User: What chemical problem does a nanobody face on CyaY, the iron donor protein from Porticoccus?

Target sequence: MTEIGFTQLADELMLSVEDAIEGSGLDIDYESTGGVLTLTIEAENSKVIVSRQRAMSQVWLAARSGGFYLDHHDQNWRCTTTGETFEALLNRVCREQGAGEQEVFERSNG

Starting nanobody: QVQLQESGGGLVQAGGSLRLSCAASGSTFSLSRMGWYRQAPGKEREQVAGIRRSGKASYADSVKGRFTISRDNDTVYLQMNSLKPEDTAVYYCAAFQRGLFGFFGSKLYWGQGTQVTVSS

In silico complex, binder last:
């Protein structure tokens, strides 16, 4: 993956998080600045941070439970240590940090 | 496919104004966010402003108070006031098409770019 291709894929991922939050109805605020997306889960005033790690061609996710790096393979972003997709990982850490049972990224049950 | 057509770039004196516009055409999918990025020579492309269908807008700190983004369906506008030589760059329209299943199917589309040059 070239650095230019990585930047576009990472930006697409981060914009899709914003779309998912908007569509979910969850009480999660977001702020995006300089390749860093900060989520605030209002129920606990807790944060999840997503950022581009351009030098490593990875996306980094920081949550209460730890830091996670994700690689892009075959149109998916997957956590290098847990094997979770980005969507599954984000859903899990948000739930752990007060977002409730409704998921940020819903499966195809419209 | 989504095609983006920019217009409105050019040469302007410092303190002047320009208005960029970008019309999207093609795809039947809704575009959730449209905006403008810029790239100066030797620098990384950076977000300048973006706006969602809801009207929620975001701006880079360097342009707040000087630039105003607006949107009418699939056409986005950038009003650039109080221009500075530091604003000199190629400005790219960008549009984000939402995916049906999380990240899968989402795509960021780009225009060809329009040059903005601010002379002192």
């Amino acid at each position: 993956m070239t650095e230019i291709g990585f930047t576009q894929l990472a930006d697409e991922l981060m914009l899709s998080v914003e779309d998912a939050i908007e569509g979910s109805g969850l009480d999660i605020d977001y702020e995006s600045t300089g390749g860093v997306l900060t989520l605030t889960i209002e129920a606990e005033n807790s944060k999840v941070i997503v950022s581009r790690q351009r030098a490593m061609s990875q996306v980094w996710l920081a949550a209460r439970s730890g830091g996670f790096y994700l690689d892009h393979h075959d149109q998916n972003w997957r956590c290098t240590t847990t094997g979770e997709t980005f969507e599954a990982l984000l859903n899990r850490v948000c739930r752990e940090q007060g977002a409730g049972e409704q998921e940020v990224f819903e499966r195809s049950n419209g | 496919q989504v095609q983006l057509q920019e217009s409105g770039g050019g040469l302007v004196q410092a303190g002047g104004s320009l208005r960029l516009s970008c019309a999207a055409s093609g795809s039947t999918f809704s575009l959730s966010r449209m905006g403008w990025y810029r790239q100066a020579p030797g620098k990384e492309r950076e977000q300048v402003a973006g706006i969602r269908r809801s009207g929620k807008a975001s701006y880079a700190d360097s342009v707040k108070g000087r630039f105003t983004i607006s949107r009418d369906n699939d056409t986005v506008y950038l009003q650039m006031n109080s221009l500075k030589p530091e604003d000199t760059a190629v400005y790219y329209c960008a549009a984000f098409q939402r995916g049906l299943f999380g990240f899968f199917g989402s795509k960021l589309y780009w225009g060809q770019g329009t040059q903005v040059t601010v002379s002192s």

Expert: The site is a helix rich in aspartate and glutamate, bordered by strands and loops. A binder must pair with carboxylates that water already solvates well, while covering the few hydrophobic side chains among them. Every structure and outcome here is computed rather than measured. Numbering runs sequentially along each chain, without an antibody scheme.

Initially, the binder's Ser32, Arg33 (both CDR1) and Arg52 (CDR2) face the target's Leu15, Glu18 and Asp19. CDR3 lies along the same helix, and framework residues Glu44 and Trp110 reach the target's Arg54 and Gln8.

User: What does S32Y+L108T do?

Expert: The predicted effect is strongly negative. The binder's Ser32 hydrogen-bonds to target Asp19, while its Leu108, in CDR3, rests against target Glu12 and Leu15. The variant has no reliable pose. Tyrosine may crowd the site and threonine offers less hydrophobic surface, but their effects cannot be separated.

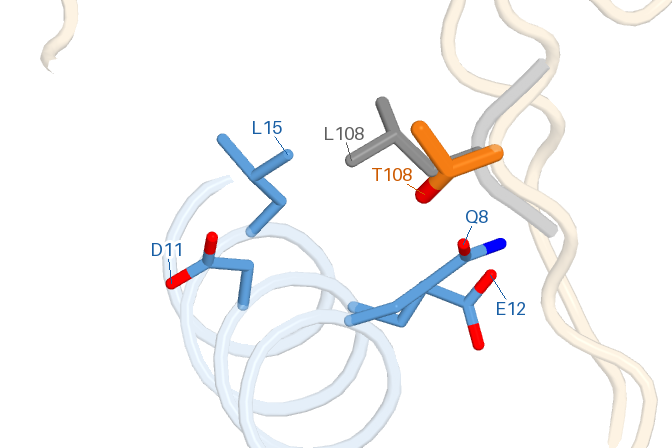
L108T overlaid on the earlier pose near target Gln8, Glu12 and Leu15, with the old side chain gray, the new one orange and target residues blue. Here and below, any dashes link polar atoms that lie close in one sampled model; the text goes by what most predictions agree on, which may be fewer bonds.

User: And F103N+L108V?

Expert: The modelled interaction gets much weaker, and no placement is convincing. In CDR3, Phe103 covers the target's Glu12, Leu13 and Trp77. Making it polar while shortening Leu108 plausibly strips away too much nonpolar contact.

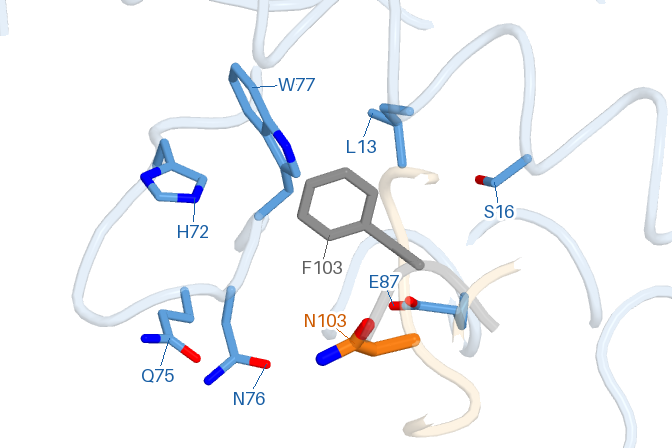
F103N overlaid on the earlier pose near target Leu13, His72 and Trp77.

User: What about R98G?

Expert: The predicted effect is positive, making this the best design so far. Arg98 in CDR3 leans on target Asp19 without forming a salt bridge. Glycine hardly reaches it, but the binder's Arg33 gains a salt bridge to target Glu18. Removing a bulky, unpaired side chain may let its neighbours settle.

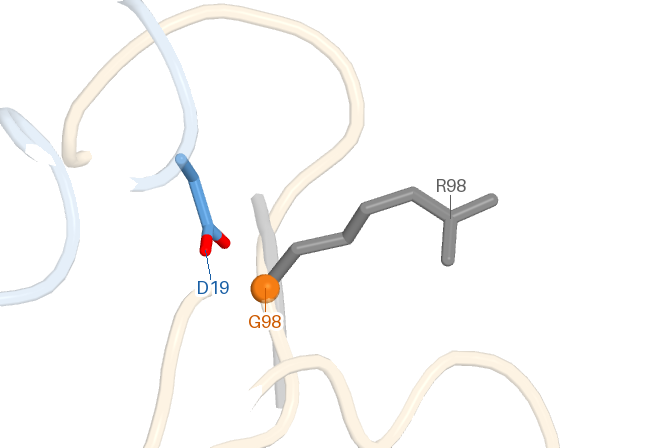
R98G beside target Asp19.

User: With Gly98 in place, how does K56R fare?

Expert: The modelled interaction is essentially unchanged, so lysine stays. Lys56 in CDR2 lies against target Tyr30. Arginine keeps that contact, hydrogen-bonds to the Tyr30 backbone and forms a salt bridge with target Asp29. Exposed charge pairs may only just repay the cost of displacing water.

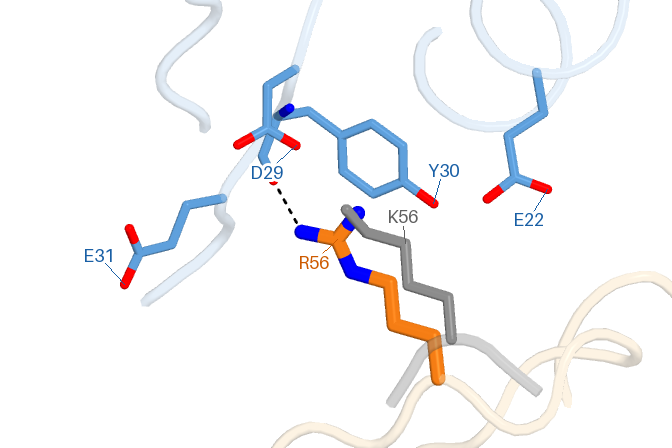
K56R near target Glu22, Asp29 and Tyr30.

User: What comes of S54A+S106D?

Expert: A large negative effect is predicted, with no dependable pose. The binder's Ser54 (CDR2) only grazes target Glu22, and its Ser106 (CDR3) grazes Glu12 and Ser16. Such light contacts explain little, though the new aspartate could be repelled by the acidic helix.

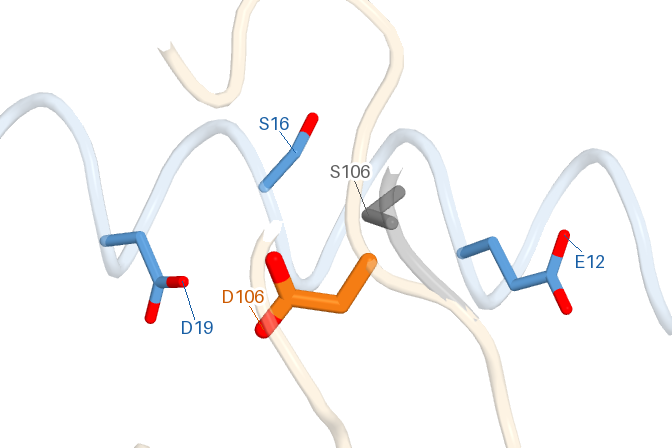
S106D overlaid on the earlier pose near target Glu12, Ser16 and Asp19.

User: How about S32W+F104V?

Expert: The modelled interaction becomes far weaker. Trp32 loses serine's hydrogen bond to target Asp19, while Val104 in CDR3, like the phenylalanine before it, only skims the area around target Gln75. The nanobody shifts, pulling its Arg33 off target Leu15 and its Arg52 off Glu18. Tryptophan's bulk is a plausible cause, though it is not isolated.

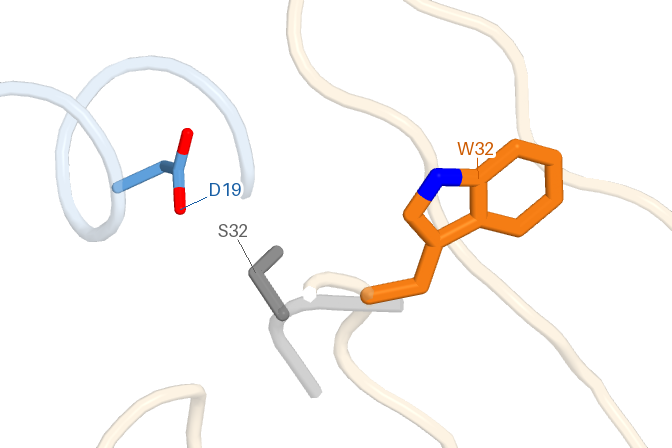
S32W with target Asp19.

User: What happens with R52F+F96R?

Expert: The predicted effect is sharply negative. Arg52 forms salt bridges with target Glu18 and Asp19 and a hydrogen bond with Tyr30, while Phe96 in CDR3 spreads over target Glu12, Leu15, Ser16 and Asp19. No credible pose remains, suggesting that charge and ring are not interchangeable between these positions.

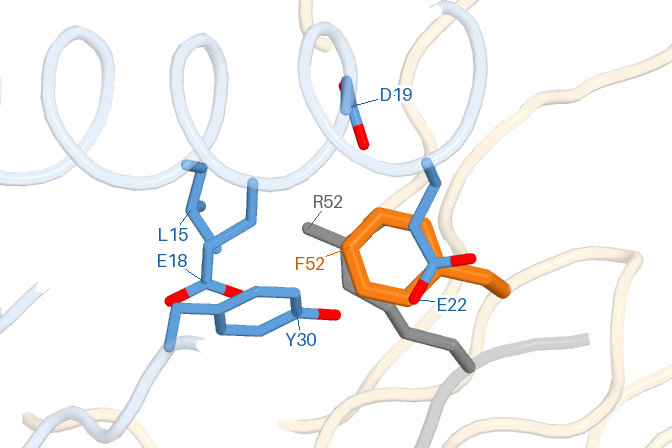
R52F near target Glu18, Asp19 and Tyr30.

User: And F96P+G98Q+F103L+L108R?

Expert: This gives a much weaker modelled interaction and no trustworthy pose. CDR3 loses two rings and a leucine that cover the target helix around Glu12, Leu13 and Leu15, and regains bulk at position 98. Proline may also distort the loop, but no single substitution can be blamed.

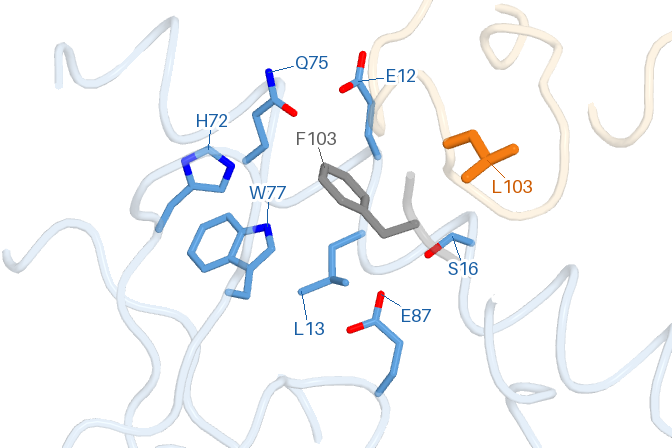
F103L overlaid on the earlier pose near target Glu12, Leu13 and Trp77.

User: What does F96Y do alone?

Expert: Its predicted effect is negative. Tyrosine hydrogen-bonds to the backbone of target Ser16 and stays against Leu15 and Asp19, but gives up Glu12. The binder's Phe103 also loses target Glu12 and Leu13, so accommodating the hydroxyl seems to cost packing nearby.

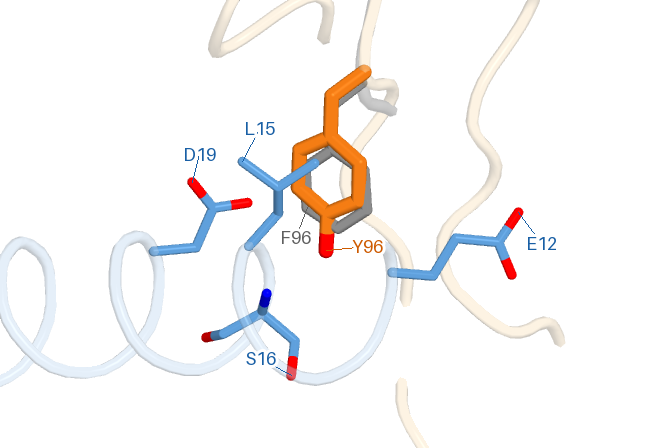
F96Y beside target Glu12, Leu15, Ser16 and Asp19.

User: How does R52K+F101T+S106H+L108N turn out?

Expert: The modelled interaction weakens greatly, leaving the pose uncertain. Lysine keeps Arg52's charge but lacks the branched guanidinium suited to bridging target Glu18 and Asp19. Meanwhile, CDR3 loses Phe101's ring against target Ser108, gains bulk at position 106 and replaces Leu108 with a polar residue. Any of these could contribute.

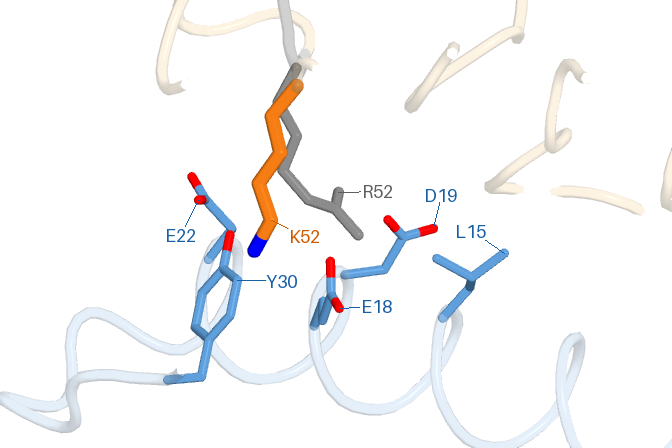
R52K overlaid on the earlier pose near target Glu18, Asp19 and Tyr30.

User: What about S32R+G98K?

Expert: The effect is predicted to be negative. Arg32 replaces serine's hydrogen bond to target Asp19 with a salt bridge, and Lys98 presses on the same aspartate, but the binder's Arg33 loses its bridge to Glu18. That bridge is also absent with Arg98, which hints that long cations crowd this spot.

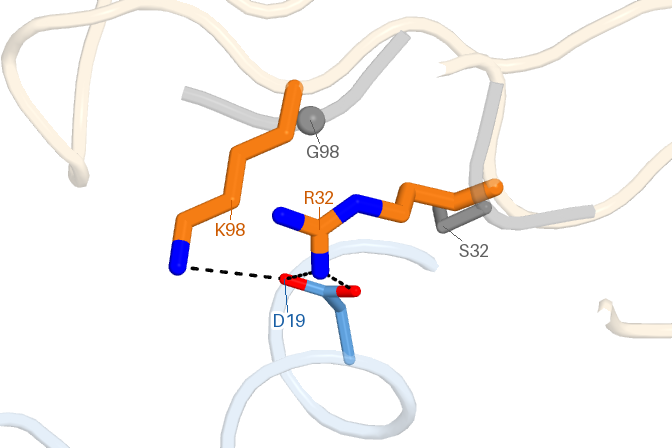
S32R and G98K around target Asp19.

User: And S32V+R52D+G98N+S106T?

Expert: The modelled interaction is far weaker, with no well-defined pose. Valine cannot keep Ser32's hydrogen bond, and Asp52 would put negative charge against target Glu18 and Asp19. Repulsion is a likely contributor, although the larger residues at binder positions 98 and 106 may matter too.

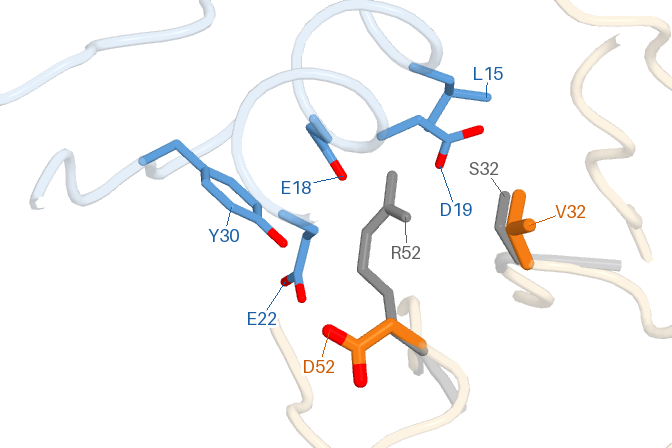
R52D and S32V overlaid on the earlier pose near target Glu18, Asp19 and Glu22.

User: What is the outcome of F29D+F104K?

Expert: The modelled interaction gets stronger, and both substitutions join Gly98 in the best design so far. Binder position 29, in CDR1, makes no lasting contact before or after. Lys104 brushes target Gln75, Asn76 and Glu87, and the binder's Phe103 gains contact with target His72. Lysine may suit this polar edge, but the contacts do not clearly explain the gain.

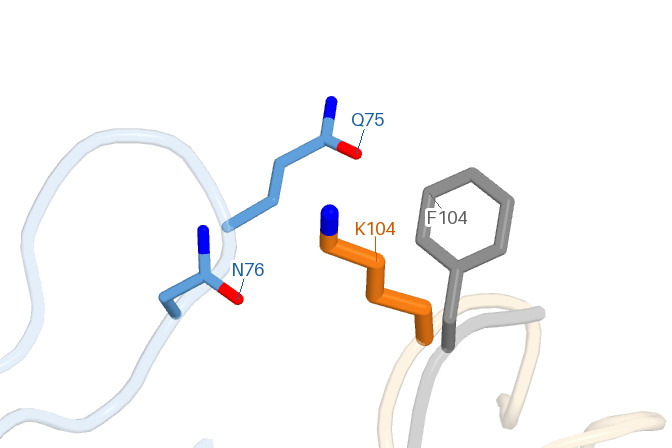
F104K near target Gln75 and Asn76.

User: On that background, what does K56R+F96Y do?

Expert: The predicted effect is negative. Arg56 adds salt bridges to target Glu22 and Asp29. Tyr96 again bonds to the Ser16 backbone and loses Glu12, while the binder's Arg52 loses a hydrogen bond to the backbone of target Leu15. The earlier single substitutions point to tyrosine as the likelier cost.

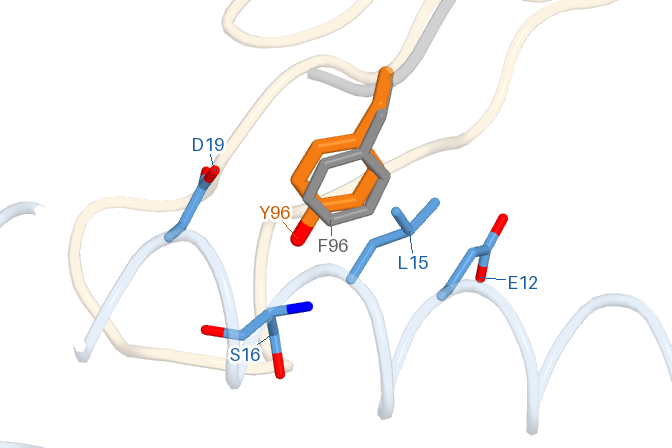
F96Y near target Glu12, Leu15, Ser16 and Asp19.

User: And K56R by itself here?

Expert: The predicted effect is neutral, so it is not kept. Arginine preserves lysine's contacts with target Tyr30 and adds a salt bridge to target Asp29. This supports attributing the previous loss to Tyr96.

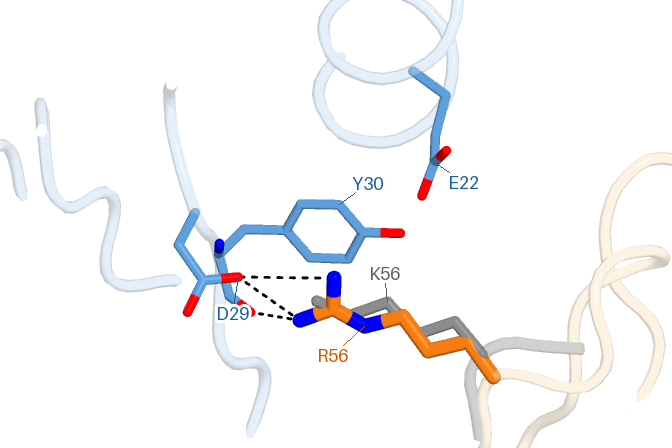
K56R beside target Glu22, Asp29 and Tyr30.

User: What about R52W+F96Y+F103S+L108F?

Expert: The modelled interaction gets much weaker, and no pose is reliable. Tryptophan cannot reproduce Arg52's salt bridges to target Glu18 and Asp19. Serine removes the Phe103 ring, now nestled among target Leu9, Leu13, His72 and Trp77, and positions 96 and 108 both grow against the helix. Their individual effects are unresolved.

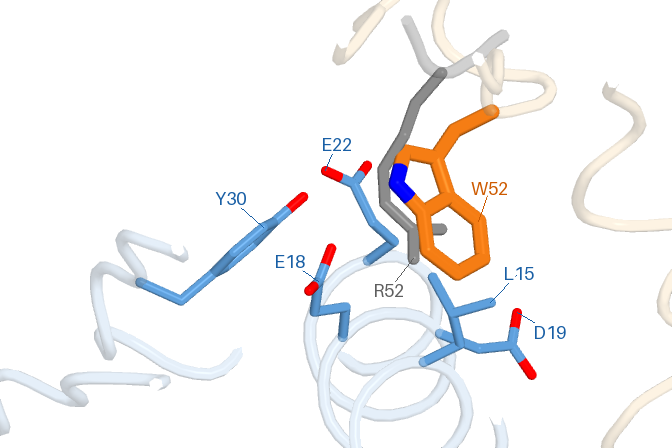
R52W near target Glu18, Asp19 and Glu22.

User: How does S30G+K56R+F96Y+F103S fare?

Expert: The predicted effect is positive, and all four enter the best design so far. Binder position 30 in CDR1 stays clear of the target, while Arg56 bridges target Glu22 and Asp29. Tyr96 keeps all of phenylalanine's packing and hydrogen-bonds to the backbones of target Glu12 and Ser16.

Ser103 retains only target Leu13, but the binder's Phe101 gains contacts with target Glu87, Phe105 and Glu106. The smaller residue may let CDR3 rearrange, although Gly30 could also contribute.

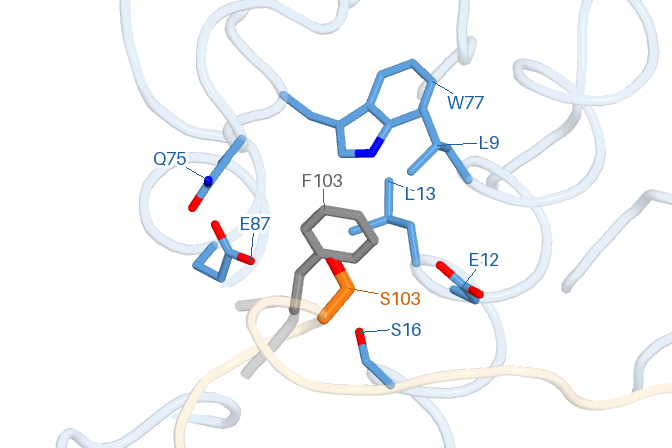
F103S near target Leu13, Trp77 and Glu87.

User: What does the reversion Y96F do now?

Expert: The modelled interaction gets weaker, so tyrosine stays. Phenylalanine covers the same target residues but cannot make the hydrogen bonds to Glu12 and Ser16, and the binder's Phe101 loses target Glu87 and Phe105. Tyrosine therefore helps here despite hurting earlier, possibly because it fits better with Ser103 than with Phe103.

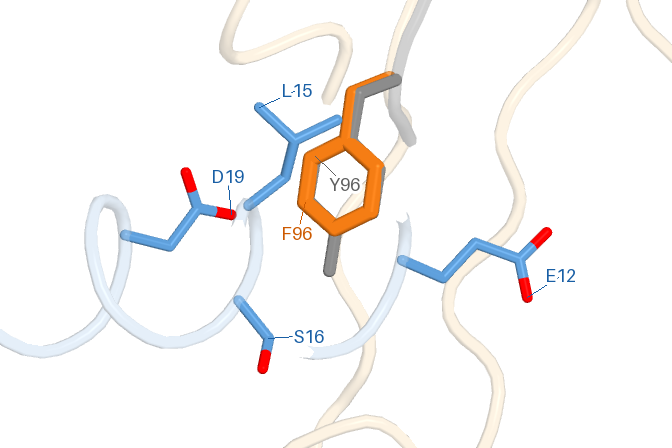
Y96F against target Glu12, Leu15, Ser16 and Asp19.

User: Which design is best overall?

Expert: The one carrying F29D+S30G+K56R+F96Y+R98G+F103S+F104K. Its modelled interaction is much stronger than the starting design's, with moderate confidence in the interface.

Final nanobody: QVQLQESGGGLVQAGGSLRLSCAASGSTDGLSRMGWYRQAPGKEREQVAGIRRSGRASYADSVKGRFTISRDNDTVYLQMNSLKPEDTAVYYCAAYQGGLFGSKGSKLYWGQGTQVTVSS

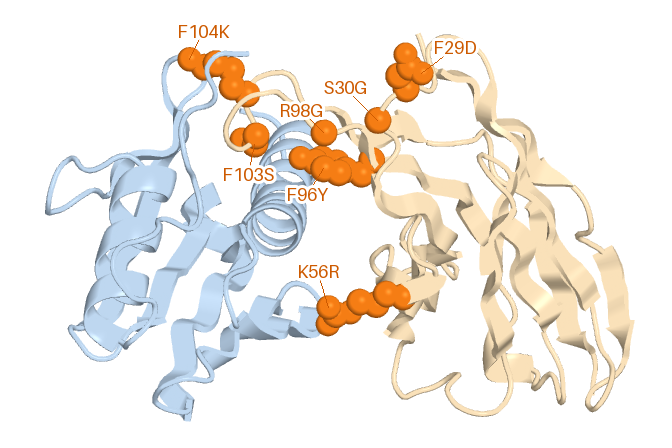
The whole final complex, with the target pale blue, the binder pale orange and side chains that differ from the start as orange spheres.

User: What does this target want from a binder?

Expert: The predictions favor well-placed positive charge. Binder Arg52 pairs with target Glu18 and Asp19, while position 56 accepts lysine or arginine beside target Tyr30. A small serine at binder position 32 and glycine at 98 suit the space around Asp19.

Along the helix, they favor an aromatic ring at binder position 96 and leucine at 108, covering target Glu12 and Leu15. Phe96 does better alongside Phe103, and Tyr96 in the design with Ser103, where binder Phe101 lies against the target's Phe105 loop. Framework Glu44 and Trp110 keep their contacts with target Arg54 and Gln8.

The predictions argue against bulk near Asp19, acidic residues facing the helix, and replacing Arg52 or Leu108, though most of that evidence comes from combined substitutions. They also show that an extra salt bridge or hydrogen bond need not help, especially when neighbouring contacts are lost.